# Nanobody replacements against the KDP operon transcriptional regulator

Target, the KDP operon transcriptional regulator from Gammaproteobacteria: MTNVLIVEDEQAIRRFLRAALEGDGLRVYEAETLQRGLLEAATRKPDLIILDLGLPDGDGNDFIRDLRQWSAIPIIVLSARSEENG

Starting nanobody: QVQLVESGGGLVQTGGSLRLSCAASGRTFSIKIMGWFRQAPGKEREFVSSILWSRGRTFYANSVKGRFTISRDNAKNTVYLQMNSLKAEDTAVYYCAALTLRPIGGDGFELEIYWGQGTQVTVSS

The predicted pose of the binder on its target:
């Protein structure tokens, strides 16, 4: 029914998010990198993307810019700020 | 804004039990799911267990199924992890986490994960 793509590199966080989303009856796809996220967005055509901006392979803002060249899929940004490590 | 405070960690012998608690305060109405993660020195953070706040459905890592039980107390905004049959490999800092859906002004929303400070669990042989 409603398909969500999670773009997040940490497996533990993806499992946490999947539990929440599937608990609400959503179908979940995952991508571990921004590059894979763009591919999966084009292939799976999700209804919603949850995006962690701080992935290892680039700047999440570039993902948004690239996606917006061909898609209006809504994006929800994931924030995971819990501590300050200097 | 959600604050999470873990408690209940400690030193226990193999085969023993511990019960962890995580009390949530602040804007707790926005919480969708709470859970437990753990991290041992030199290892990646690992998912342990979670519970949906609205319906109470539970999820477990394969490594803890049958030994750990997650539960909640709605009145106290608290989640618990009952850990039985503890093994040396369960030694880690255990972190409570909460996933929230937060409005960001206008019509927008943001997902946010809040983390507790962690509580040490040490299982000795």
């Amino acid at each position: 029914m409603t398909n969500v793509l999670i773009v997040e590199d940490e497996q533990a966080i993806r499992r946490f998010l999947r539990a929440a989303l599937e608990g609400d009856g959503l179908r979940v796809y995952e991508a571990e990198t921004l590059q894979r996220g763009l591919l999966e967005a084009a292939t799976r055509k999700p209804d919603l993307i949850i995006l962690d901006l701080g992935l290892p392979d680039g700047d999440g803002n570039d993902f948004i810019r690239d996606l917006r060249q061909w898609s209006a899929i809504p994006i929800i940004v994931l924030s995971a700020r819990s501590e300050e490590n200097g | 804004q959600v604050q999470l405070v873990e408690s209940g960690g400690g030193l226990v012998q193999t085969g023993g039990s511990l019960r962890l608690s995580c009390a949530a305060s602040g804007r707790t109405f926005s919480i969708k799911i709470m859970g437990w993660f753990r991290q041992a020195p030199g290892k990646e953070r690992e998912f342990v267990s979670s519970i949906l706040w609205s319906r109470g459905r539970t999820f477990y890592a394969n490594s803890v199924k049958g030994r750990f039980t997650i539960s909640r107390d709605n009145a106290k905004n608290t989640v618990y992890l009952q850990m039985n049959s503890l093994k040396a490999e369960d030694t880690a800092v255990y972190y409570c986490a909460a996933l929230t859906l937060r409005p960001i002004g206008g019509d927008g929303f943001e997902l946010e994960i809040y983390w507790g400070q962690g509580t040490q669990v040490t299982v000795s042989s």

The site comprised a helical face of the target, including Ala12, Phe16, Ala19 and Gly23, and neighboring strands carrying Ile50 and Ile76 through Ser79. In the starting design, nanobody framework and CDR side chains surrounded target Phe16, while CDR3 paired its backbone with target Val77 and Ser79.

Nothing was measured in the lab: all structures were predicted, and each effect was judged by computation. Each candidate was built on and compared with the reference, the best design up to that point. Replacements are always in the nanobody, which is numbered sequentially rather than by an antibody scheme.

## Candidate 1: Phe109Tyr

For Phe109Tyr, the predicted binding verdict was neutral. In CDR3, phenylalanine had only grazed target Ile76, whereas tyrosine packed against it. The closer contact brought no evident benefit, and the starting design remained the reference.

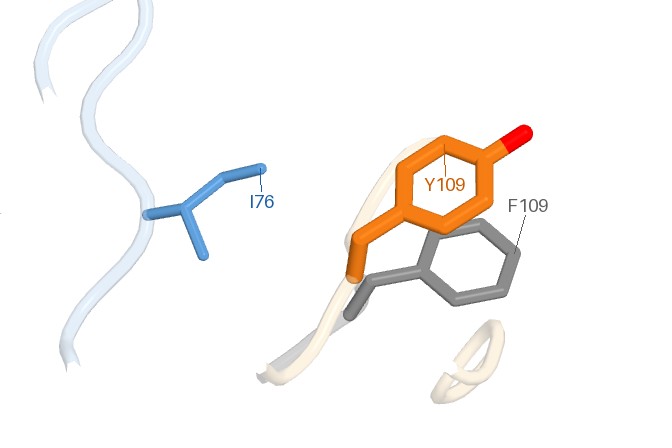
Phe109Tyr beside target Ile76, with the old side chain gray, the new one orange and target residues blue. Throughout, dashed lines are the polar contacts of just the one model drawn; the discussion ignores those that don't recur across predictions.

## Candidate 2: Phe29Ser/Glu110Arg

The Phe29Ser/Glu110Arg variant showed a predicted gain in binding over the reference. Position 29 in CDR1 made no lasting target contact with either side chain. In CDR3, Glu110 had hydrogen-bonded to target Ser79, while arginine found no steady partner. The contacts did not explain the gain, and both replacements were carried forward.

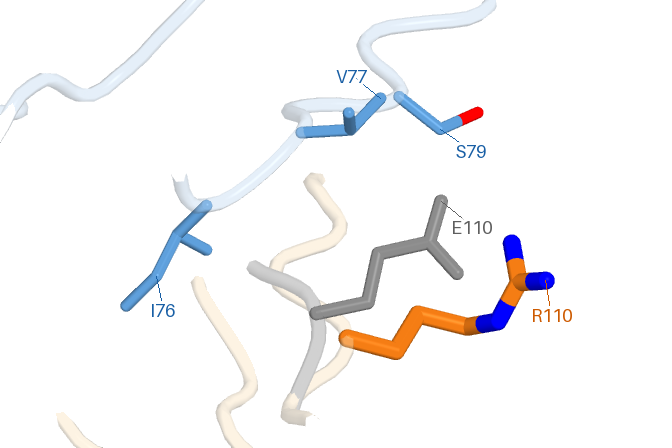
Glu110Arg with target Ile76, Val77 and Ser79.

## Candidate 3: Ser30Gly/Arg57Ile

With Ser30Gly/Arg57Ile in place, modelled binding was stronger than for the reference. Position 30 in CDR1 stayed out of steady contact, and isoleucine in CDR2 gave up Arg57's faint contact with target Glu22 and Gly23. Elsewhere, nanobody Leu111 recovered a backbone hydrogen bond to target Val77 seen in the starting design. Better strand pairing may have helped, but neither replacement could be credited alone. Both were kept.

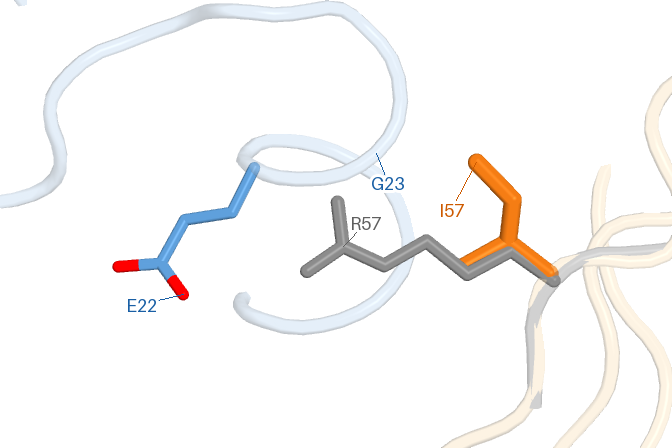
Arg57Ile near target Glu22 and Gly23.

## Candidate 4: Phe109Tyr

Given Phe109Tyr on this background, expected binding was essentially unaltered. Both rings packed against target Ile76, suggesting that the added hydroxyl contributed little. Phe109 stayed.

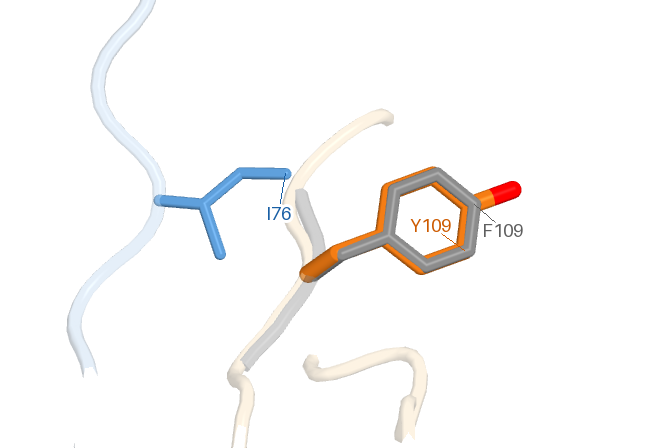
Phe109Tyr against target Ile76.

## Candidate 5: Ala97Met/Ile113Thr

For Ala97Met/Ile113Thr, the predicted verdict was strongly unfavorable. Both original CDR3 residues had packed against target Phe16, and Ile113 also met Leu78 and Ala80 and paired its backbone with Ser79. The variant could not be placed reliably on the target. Methionine may have crowded Phe16, or the smaller, polar threonine may have weakened the hydrophobic cluster.

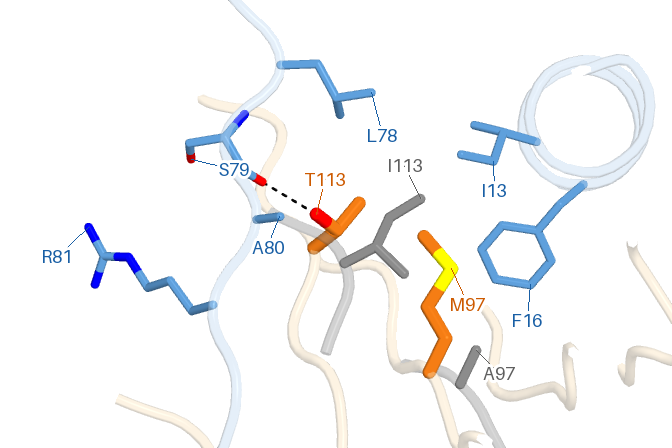
Ala97Met/Ile113Thr with target residues including Phe16, Leu78, Ser79 and Ala80.

## Candidate 6: Arg55Lys/Leu99Ile

Arg55Lys/Leu99Ile gave a large predicted loss relative to the reference. Arg55 in CDR2 had hydrogen-bonded to the backbone of target Gly23, and Leu99 in CDR3 had rested on target Phe16 and Leu17. No dependable binding arrangement emerged. Although both replacements were conservative, lysine's shorter reach or isoleucine's branch near the backbone could have spoiled the fit.

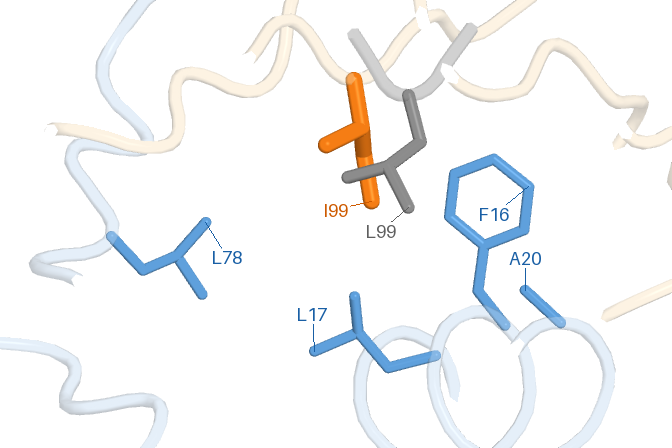
Leu99Ile with target Phe16, Leu17, Ala20 and Leu78.

## Candidate 7: Leu111Val

With Leu111Val in place, predicted binding was far weaker. Leu111 in CDR3 had packed among target Ile50, Ile76 and Leu78 while its backbone bonded to Val77 and Ser79. With valine, the complex became uncertain. This single replacement suggested that being hydrophobic was not enough, and that the pocket needed leucine's reach and shape.

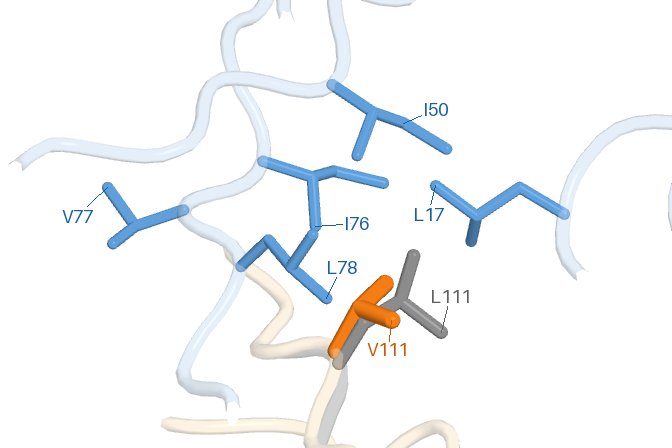
Leu111Val with target Leu17, Ile50, Ile76, Val77 and Leu78.

## Candidate 8: Phe59Tyr/Ala97Phe

Given Phe59Tyr/Ala97Phe, expected binding was greatly diminished. Phe59 in CDR2 had lain against target Ala19, and Ala97 against target Phe16, but the variant had no trustworthy placement. As with methionine, a bulky residue at 97 accompanied a large loss, consistent with limited room there, although the tyrosine could also have contributed.

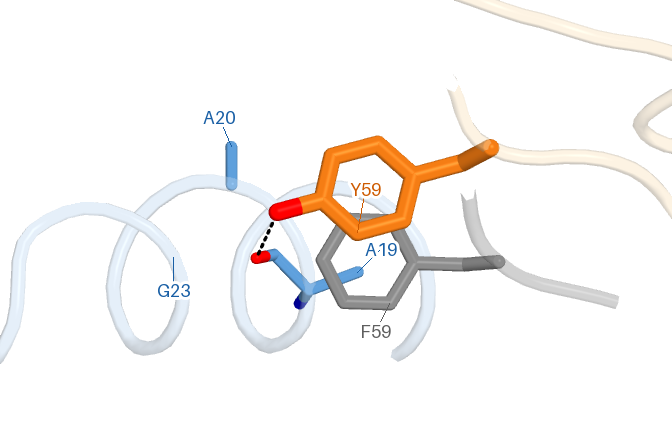
Phe59Tyr near target Ala19, Ala20 and Gly23.

## Candidate 9: Arg110Phe

For Arg110Phe, the computed binding verdict was unfavorable. Arginine had brushed target Ile76 and Val77, while phenylalanine packed against Ser79. Target Arg81 gained a salt bridge from nanobody Glu112 and a backbone hydrogen bond from Ile113. These additions did not account for the loss, though they may have reflected a less suitable seating of CDR3.

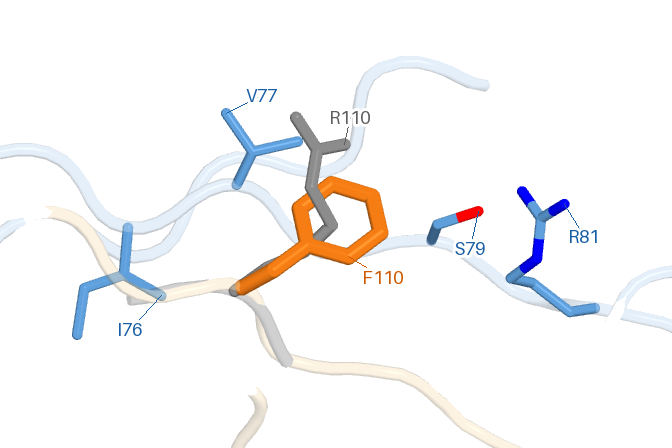
Arg110Phe with target Ile76, Val77, Ser79 and Arg81.

## Candidate 10: Arg55Tyr/Tyr114Phe

Arg55Tyr/Tyr114Phe showed a loss in modelled binding relative to the reference. Tyrosine at 55 only skimmed target Gly23, without arginine's hydrogen bond. CDR3 position 114, previously without a steady partner, now packed against target Ser82, and nanobody Lys32 formed a salt bridge with target Asp24. The missing Gly23 bond may have outweighed these additions, but it was not isolated.

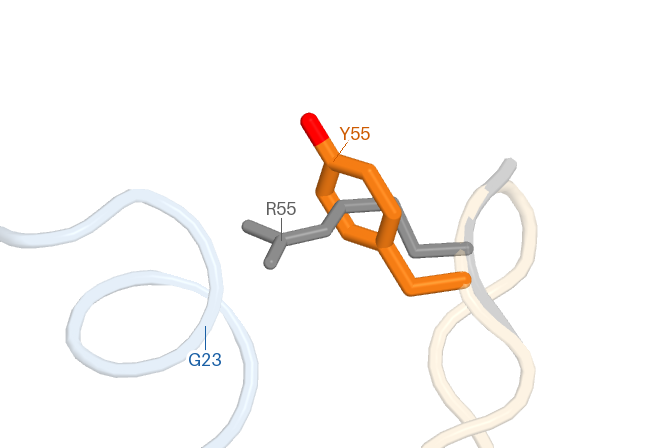
Arg55Tyr beside target Gly23.

## Candidate 11: Ser29Phe

With Ser29Phe in place, predicted binding was about the same as for the reference. Neither residue steadily touched the target. This reversion suggested that position 29 had mattered little in candidate 2. Ser29 was retained.

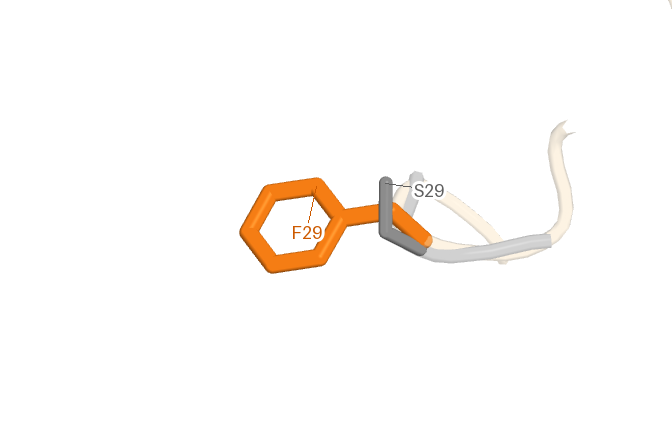
Ser29Phe, with no target residue close enough to be drawn.

## Candidate 12: Arg55Ser/Leu111Ile

Given Arg55Ser/Leu111Ile, expected binding was sharply diminished. Serine lost the hydrogen bond to target Gly23. Isoleucine still met target Ile50, Ile76 and Leu78 and bonded to the Ser79 backbone, but no longer to Val77. Nanobody Phe47, Leu52 and Ile113 also lost their packing against target Phe16, Gly23 and Ala80, respectively. Like valine, isoleucine branches near the backbone and may have seated CDR3 poorly, although Ser55 could have shared responsibility.

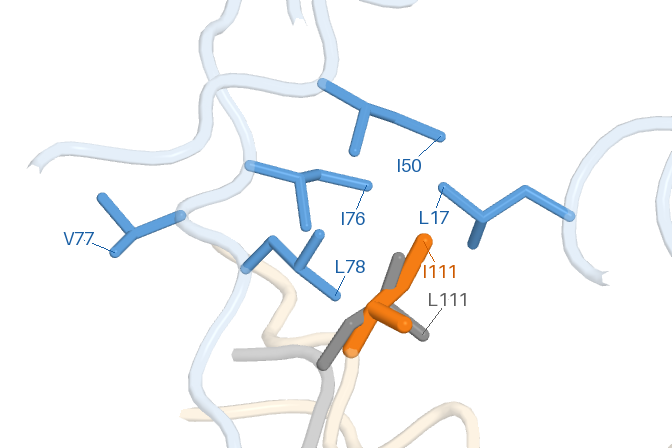
Leu111Ile with target Leu17, Ile50, Ile76, Val77 and Leu78.

## Candidate 13: Phe109Pro/Leu111Pro

For Phe109Pro/Leu111Pro, the predicted verdict was heavily unfavorable. Phe109 had covered target Ile76, and Leu111 had occupied the adjoining pocket. The variant yielded no credible complex. Proline lacks an amide hydrogen and restricts the backbone, so it probably disrupted pairing with target Val77 and Ser79, besides removing large hydrophobic side chains.

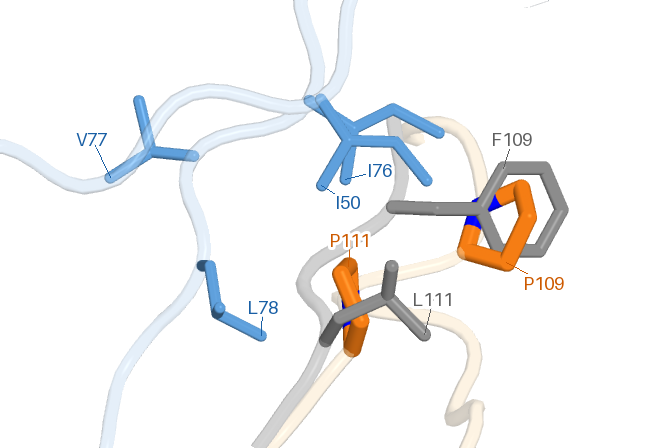
Phe109Pro/Leu111Pro with target Ile50, Ile76, Val77 and Leu78.

## Candidate 14: Arg55Tyr/Phe109Thr

Arg55Tyr/Phe109Thr gave a large loss in computed binding. Tyrosine lost the bond to target Gly23, and threonine only grazed target Ile76 and Val77 where phenylalanine had packed against Ile76. Nanobody Ile113 left target Phe16 and Ala80 and bonded to the Arg81 backbone. That arginine also gained a salt bridge from nanobody Glu112, but lay near the like charge of nanobody Arg102. CDR3 appeared to have shifted, possibly for lack of a ring at 109, though neither replacement was tested alone.

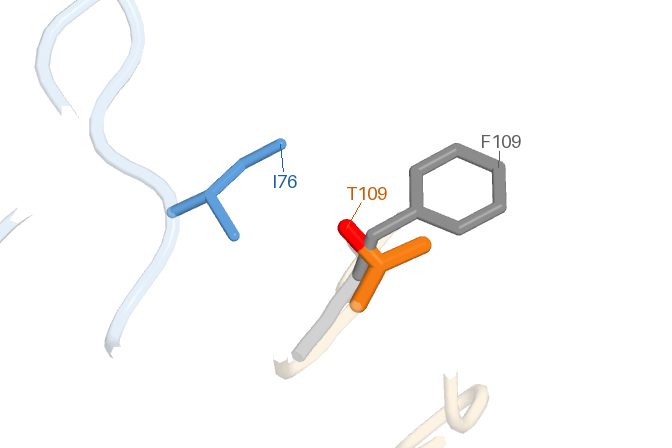
Phe109Thr beside target Ile76.

## Candidate 15: Arg110Glu

With Arg110Glu in place, predicted binding was weaker than for the reference. Glutamate restored the hydrogen bond to target Ser79 in place of arginine's light contact with Ile76 and Val77. Nanobody Arg45 packed against target Glu10, while Tyr114 and the Ile113 backbone engaged target Arg81, and Ile113 lost target Ala80. As with Arg110Phe, a turn toward Arg81 accompanied a loss. The reversion pointed to Arg110 as the likely source of candidate 2's gain.

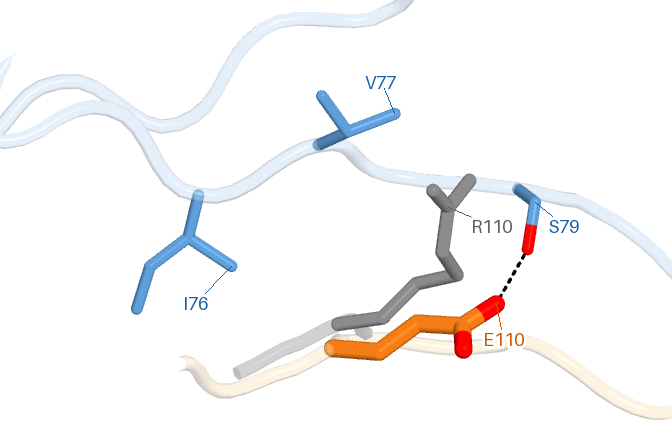
Arg110Glu with target Ile76, Val77 and Ser79.

## Candidate 16: Phe59Ala

Given Phe59Ala, expected binding was improved. Phenylalanine had packed against target Ala19, whereas alanine made only glancing contact with Arg15 and Ala19. Removing the ring may have let the nanobody settle better against the helix, though the contacts did not establish this. The candidate became the reference.

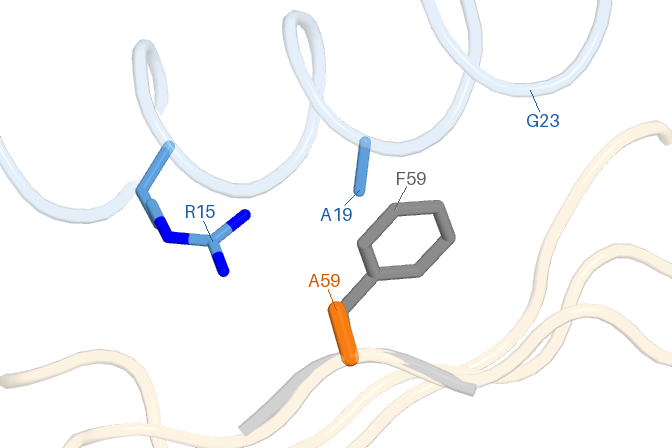
Phe59Ala near target Arg15, Ala19 and Gly23.

## Candidate 17: Lys32Arg/Ala59Phe

For Lys32Arg/Ala59Phe, the predicted verdict was unfavorable. In CDR1, arginine formed a salt bridge with target Asp24 where lysine had lacked a steady partner. Phe59 again packed against target Ala19, while nanobody Leu52 lost contact with target Ala20. The result agreed with a preference for alanine over phenylalanine at 59, leaving Arg32's own effect unresolved.

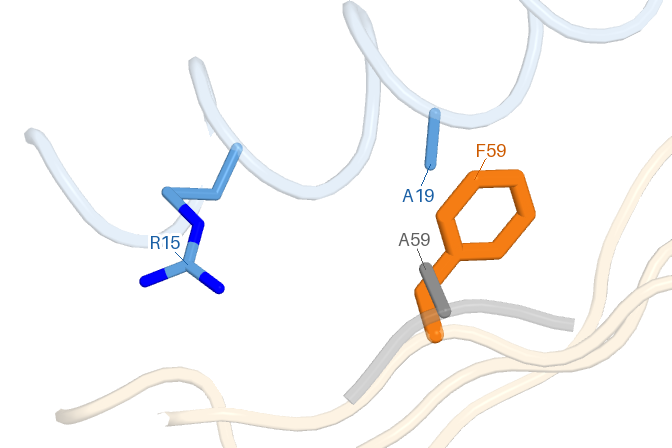
Ala59Phe near target Arg15 and Ala19.

## The final design

The best design was candidate 16, carrying Phe29Ser/Ser30Gly/Arg57Ile/Phe59Ala/Glu110Arg. Its interface was modelled with confidence, and its predicted binding was far better than that of the starting nanobody.

Final sequence: QVQLVESGGGLVQTGGSLRLSCAASGRTSGIKIMGWFRQAPGKEREFVSSILWSRGITAYANSVKGRFTISRDNAKNTVYLQMNSLKAEDTAVYYCAALTLRPIGGDGFRLEIYWGQGTQVTVSS

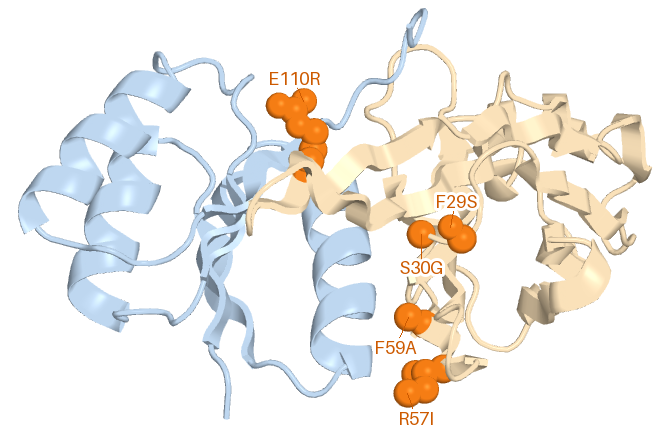
The final complex, with the target pale blue, the nanobody pale orange and side chains that differ from the start as orange spheres.

## What the predictions favor for this target

The predictions favored a close hydrophobic fit around target Phe16, supplied by nanobody Ile33, Phe37, Phe47, Ser50, Ala97, Leu99 and Ile113. They also favored CDR3 backbone pairing with target Val77 and Ser79, with leucine at 111 reaching target Ile50, Ile76 and Leu78. Nanobody Arg45 kept its salt bridge to target Glu10, and Trp115 contacted target Ile13 and the Ala80 backbone, but neither was varied.

Around this core, arginine at 110 outperformed glutamate and phenylalanine, alanine at 59 outperformed phenylalanine, and either phenylalanine or tyrosine suited 109. Gly30 and Ile57 helped as a pair, while serine and phenylalanine were interchangeable at 29.

The clearest replacement to avoid was valine at 111. Evidence from paired replacements also argued against isoleucine or proline there, bulk at 97, isoleucine at 99, threonine at 113, proline or threonine at 109, and giving up Arg55's bond to target Gly23. New contacts with target Asp24 or Arg81 appeared only in candidates with weaker predicted binding, so the predictions favored preserving the central fit over adding contacts at its edges.